Nanobody variants against restriction endonuclease fold toxin 7

The target was restriction endonuclease fold toxin 7 from Xanthomonadales: MRKVANIGDKVAVQMGSGKTRFPDGIIESISLSEVKNVSRQGLTSQIRDYLQFSRDNNLRFDLYTNDDTKISGPLQAIIDAGDINHVRLPMN

The starting nanobody was: DVQLVESGGGLVQPGGSLRLSCAASGFTSSIAAMSWFRQAPGKEREFIGAILVSITAQYYADSEKGRFTISRDNSKNTLYLQMNSLRPEDTAVYYCAAIPNSSKEKHNTIDYWGQGTLVTVSS

Co-folded model of the target and the binder:
């Protein structure tokens, strides 16, 4: 998959964990976005950081994955609860 | 009520250009992503590319060699596919698809598809 993103430079964001991360998008007062082109996605420290940041700042957390990305049980539970807006890209 | 209507297909000579449109209406929530697919006779439906609406990011299939450009007009809720340097192999029905955002829905909300628009590239 070739990405041609017109989202500007990534912004360094200080997480509640103390780590600095570079989400794929952040729109103040609206959303934090992350694109994962992976075969499997779990509830990693990166995802937990973004989730907490989104909650603390009243943002929608948009997680974009491939159609066939396998989501771990813990992450799926959070998605099912509505805390992450999971969007599968129709690449298959 | 949700509709995706493609337009702009037709007959074009090799080397020509064509712009397809997809008008989206009837969505009760915002749109998360819009995409283009095509299906040539006797072949499986092939992904061309997508636009992630909230961050205005475009993704293209690796097989796409930069001849096609996806864009979107937020004011008209319309997706475009600009196709240049067309070849007979690009002959296909071109489909628009959309994924709405969900405030409390799961990731497997129903995808919406248009009925398609035929592009024929022939001398």

All structures and binding effects were predicted by computer, and none was measured.

The S54M and A57L substitutions in the binder seemed to help predicted binding greatly. The starting design could not be placed reliably on the target, but now, in CDR2, M54 lay against target I27 and L57 against target K3 and A5. Larger nonpolar side chains probably covered surface that serine and alanine could not reach. This variant became the parent.

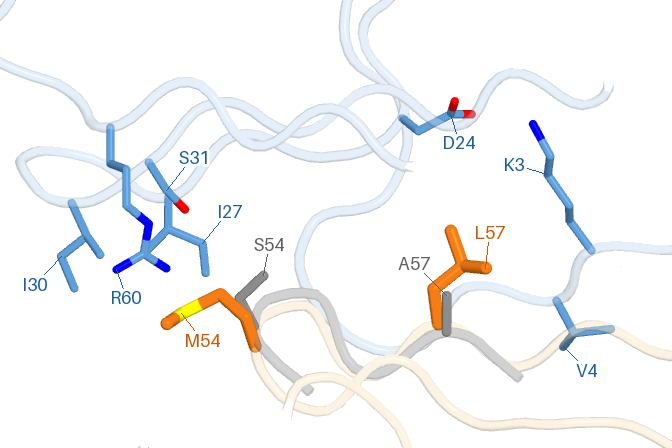
S54M and A57L near target K3 and I27, with old side chains gray, new ones orange and target residues blue. These views use one predicted model apiece and draw its polar contacts as dashes; a bond that most other predictions lack is treated as absent in the text.

Against that parent, Y59R with I99Q was predicted to be far worse. Binder Y59 had touched target M1, K3, L89 and M91 and hydrogen-bonded to the P90 backbone, while I99 in CDR3 met target L89 and P90. No dependable complex remained, suggesting that these polar replacements suited the largely hydrophobic patch poorly.

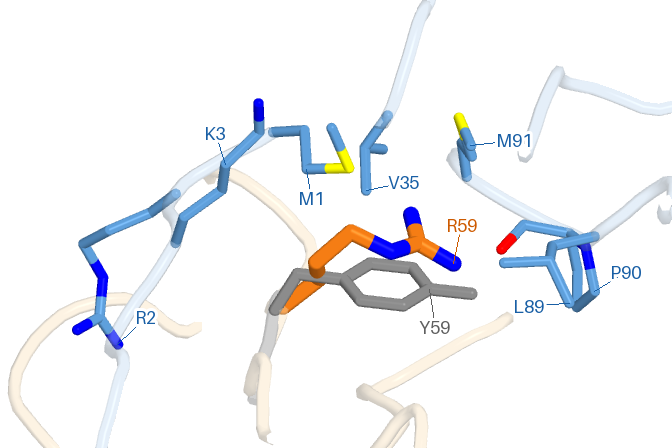
Y59R overlaid on the parent's pose, near target M1, K3 and P90.

In our computational screen, L52W with M54Y was predicted to weaken binding sharply. These CDR2 residues had rested on target Y64 and L89, and on I27, respectively. The variant had no credible placement, perhaps because rigid rings fitted badly where flexible chains had sat.

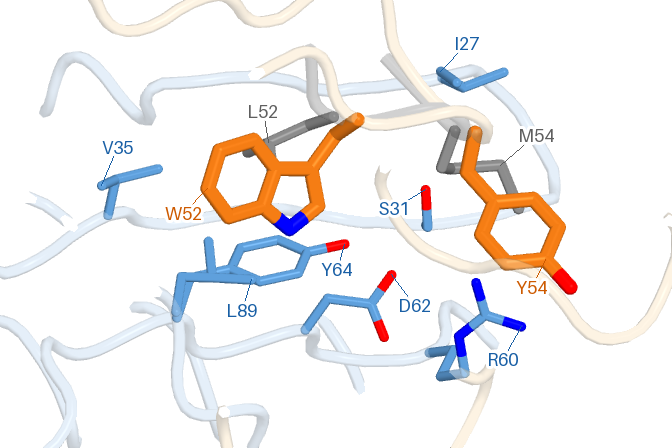
L52W and M54Y overlaid on the parent's pose, near target I27, Y64 and L89.

The predicted affinity of the L52F and I55H variant was far below the parent's. Binder L52 had met target Y64 and L89, and I55 had met target G25 and S33, but the binding mode was now uncertain. Ring bulk at 52 or polarity at 55 could have been responsible.

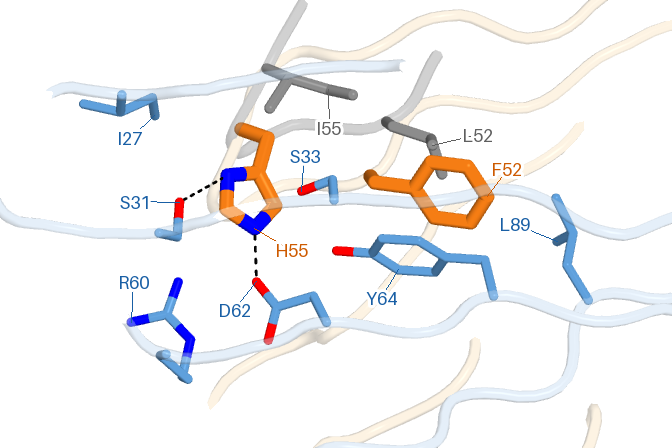
L52F and I55H near target S33, Y64 and L89.

When it came to Q58L with N108Y, modelled binding got much worse. Binder Q58 had made a backbone hydrogen bond to target V4, and N108 in CDR3 had no regular partner. Leucine could in principle keep that bond, so the contacts did not explain why the complex became unreliable.

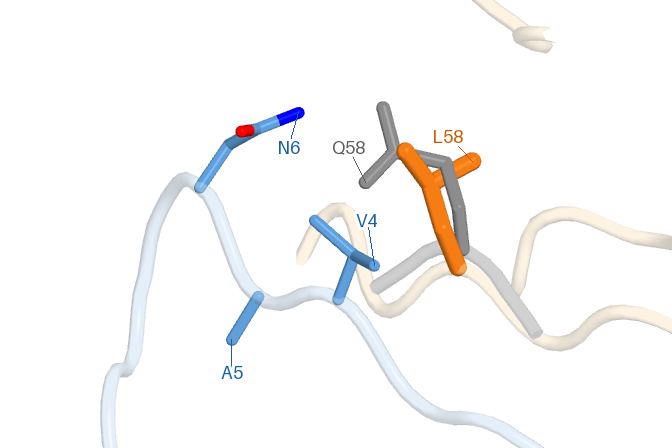
Q58L overlaid on the parent's pose, near target V4, A5 and N6.

L57A with Q58T gave a far worse predicted binder. T58 kept the backbone bond to target V4, but A57 only grazed target I7, where leucine had covered K3 and A5. Binder I55 also lost target G25, and binder I99 lost target L89. Shortening residue 57 may have loosened the wider fit.

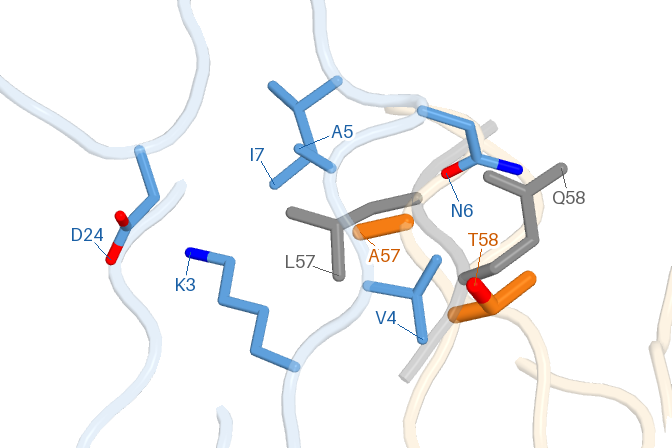
L57A and Q58T near target K3, V4, A5 and I7.

The A32I and L52I pair seemed to help predicted binding. In CDR1, I32 brushed target Y64, V87 and L89, where alanine had brushed only V87, and I52 stayed on Y64 and L89. Binder A33 and N108 gained target L89 and V87, respectively, although binder Y59 lost L89. The isoleucines may have filled this hydrophobic area more snugly, and both were carried into the new parent.

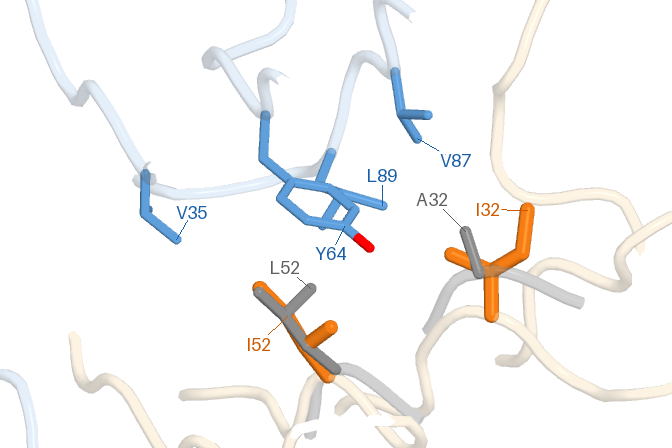
A32I and L52I near target Y64, V87 and L89.

Relative to this parent, N108L with I110Y in CDR3 was computed to be far worse. L108 only skimmed target V87, R88 and P90, whereas asparagine had sat against V87. Y110 kept contact with target P90 and added a hydrogen bond to its backbone, but binder F37 and F47 lost that proline, and binder A33 lost target L89. The tyrosine may have displaced its neighbors.

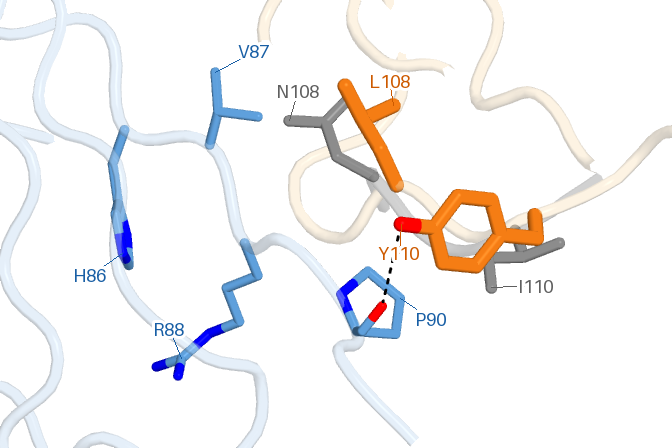
N108L and I110Y near target V87, R88 and P90.

In our screen, T56I with Y59E was predicted to weaken binding greatly. Binder T56 had touched target N6, and Y59 had engaged target M1, K3, P90 and M91. No convincing complex formed, plausibly because glutamate could not replace the ring's broad surface.

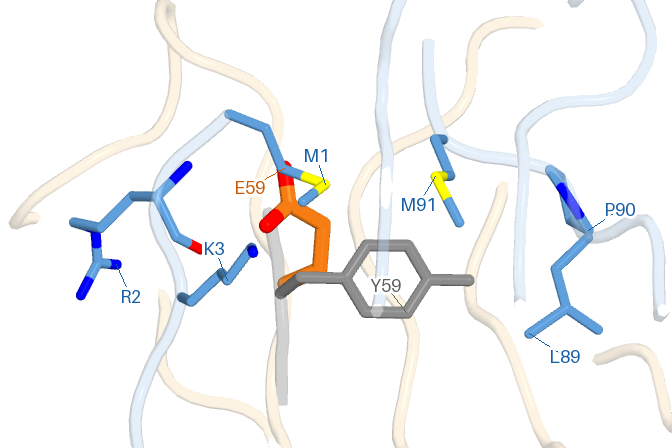
Y59E overlaid on the parent's pose, near target M1, K3 and M91.

The I52A and T56V variant's expected affinity was much lower than the parent's. Binder I52 had contacted target Y64 and L89, and T56 target N6, but the variant had no trustworthy placement. Valine is about the size of threonine, so lost bulk at 52 was a plausible cause, though it was not tested alone.

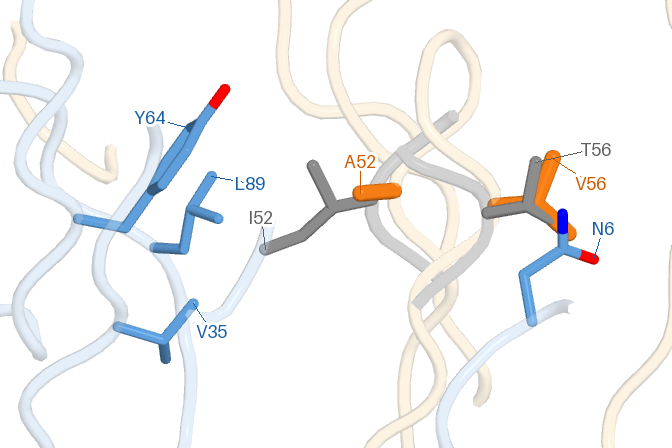
I52A and T56V overlaid on the parent's pose, near target N6, Y64 and L89.

As for L57Q with I99V, predicted binding got far worse. In this parent, binder L57 lay against target D24, and I99 against target L89 and P90. The variant's position was unresolved, perhaps because both substitutions reduced nonpolar surface.

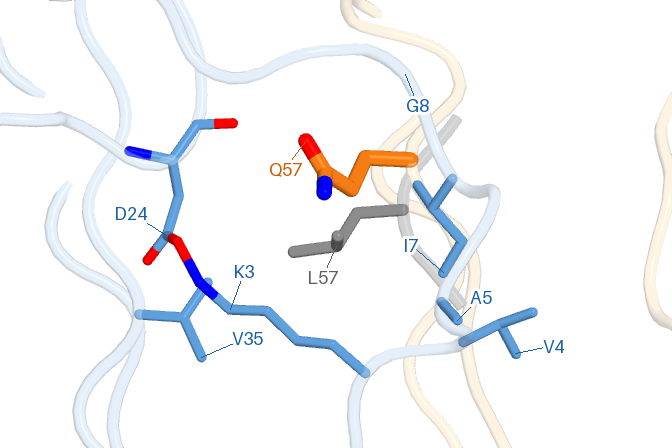
L57Q near target K3, A5 and D24.

I55M with Y59R made a much poorer binder in the prediction. Binder I55 had touched target S33, while Y59 had bridged the target's two ends, at M1 and M91. As with the earlier charged replacements of Y59, no reliable arrangement emerged, which pointed to a need for the tyrosine.

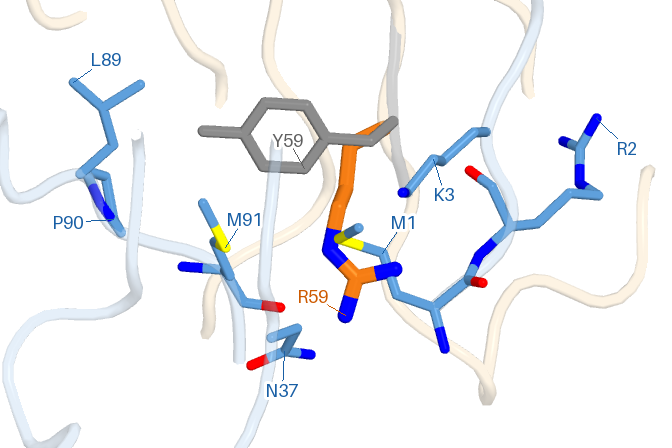
Y59R overlaid on the parent's pose, near target M1, P90 and M91.

The I32L and I110L substitutions seemed to hurt modelled binding. L32 still brushed target Y64, V87 and L89, and L110 still met target P90, but binder N108 lost target V87. Moving a side-chain branch may have disturbed the fit, though such similar contacts explained little.

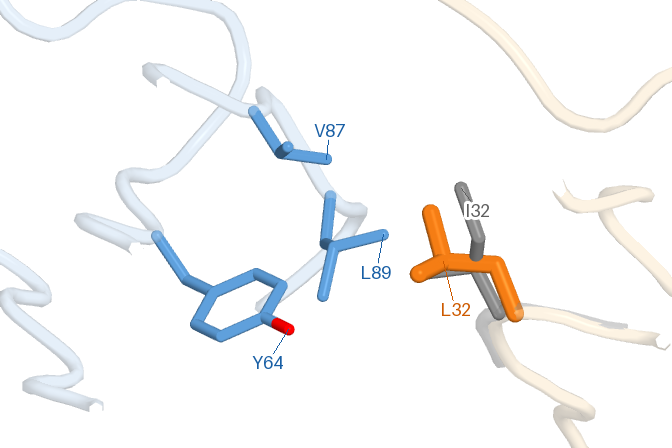
I32L near target Y64, V87 and L89.

Compared with the parent, S35G with L57I was predicted to be far worse. Glycine gave up CDR1's light touch on target P90, while I57 kept target D24 and added K3. Binder A33, F37 and N108 lost target L89, P90 and V87, respectively, so the variant may have undermined support for that hydrophobic stretch.

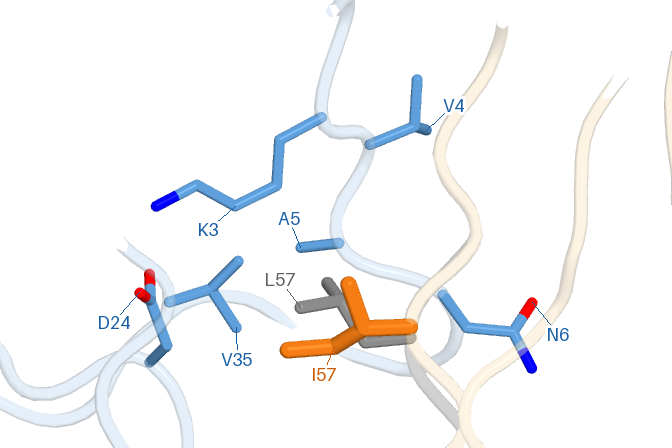
L57I near target K3 and D24.

In our screen, T56L with P100L was predicted to strengthen binding. Binder L56 stayed against target N6 and added a backbone-to-backbone hydrogen bond with it. Binder L57 and Y59 regained target K3 and L89, respectively, while binder N108 left target V87. Residue 100 in CDR3 had no consistent contact before or after, so any contribution from it was probably indirect. CDR2 may have settled better along the target, and this variant became the parent.

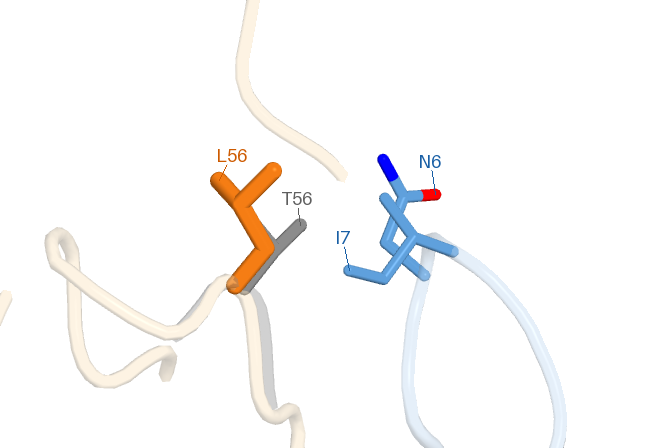
T56L near target N6 and I7.

The computed affinity of the I52L and Q58T variant was far lower than the new parent's. L52 kept target Y64 and L89, and T58 added a hydrogen bond to the target V4 backbone. However, binder A33 lost target L89 and binder L57 lost target K3. The extra bond apparently could not offset poorer packing.

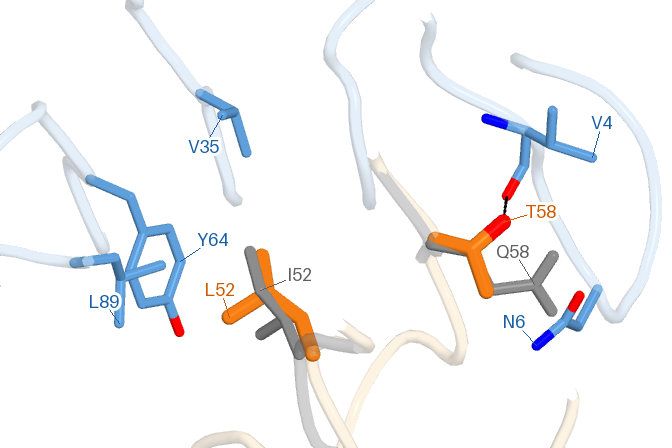
I52L and Q58T near target V4, Y64 and L89.

When it came to L57I with N108R, predicted binding got worse. Binder residue 57 traded target K3, A5 and V35 for D24, residue 108 moved from target D67 to R88, and binder I55 lost target G25. Altered branching at 57, or positive charge beside the target's arginine, might have been the cause.

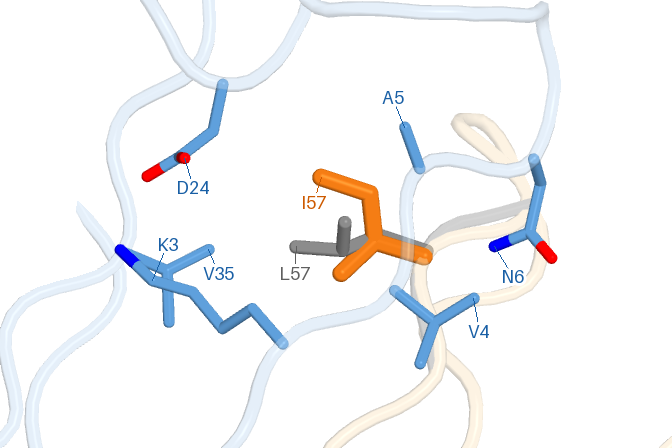
L57I near target K3, A5, D24 and V35.

I32M with I110T gave a worse predicted binder. M32 added target Y64 to its contact with V87, and binder Y60 gained target V4, but T110 no longer held target P90. Losing nonpolar cover on the proline probably outweighed those gains.

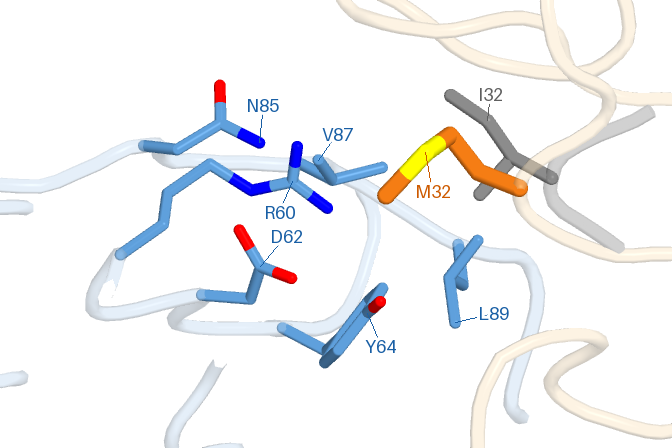
I32M near target Y64 and V87.

The best design overall carried A32I, L52I, S54M, T56L, A57L and P100L. It had a confidently modelled interface and was predicted to bind far better than the start.

Its sequence was: DVQLVESGGGLVQPGGSLRLSCAASGFTSSIIAMSWFRQAPGKEREFIGAIIVMILLQYYADSEKGRFTISRDNSKNTLYLQMNSLRPEDTAVYYCAAILNSSKEKHNTIDYWGQGTLVTVSS

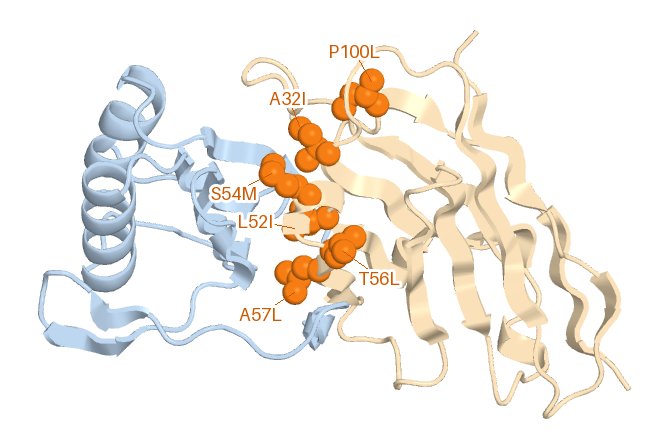
The final complex, with the target pale blue, the binder pale orange and side chains that differ from the start as orange spheres.

So the predictions favored a binder that paired backbones with target R2, V4 and N6, through binder Y60, Q58 and L56, and surrounded that pairing with nonpolar side chains. These were isoleucine at 52 for target Y64 and L89, methionine at 54 and isoleucine at 55 for target I27, and leucine at 57 for target K3, A5 and V35. Tyrosine at 59 offered both a ring and a hydrogen bond. Binder I32, A33, F37, F47, I99 and I110 covered target V87, L89 and P90, while binder K104 and H107 made polar links to target D80 and R88.

The predictions disfavored variants with rings or alanine at binder position 52, charge at 59, or replacements for L57, Q58, I99 or I110. Because substitutions came in pairs, each of these preferences remained an inference. More broadly, an added hydrogen bond did not rescue variants that gave up packing around target L89 and P90.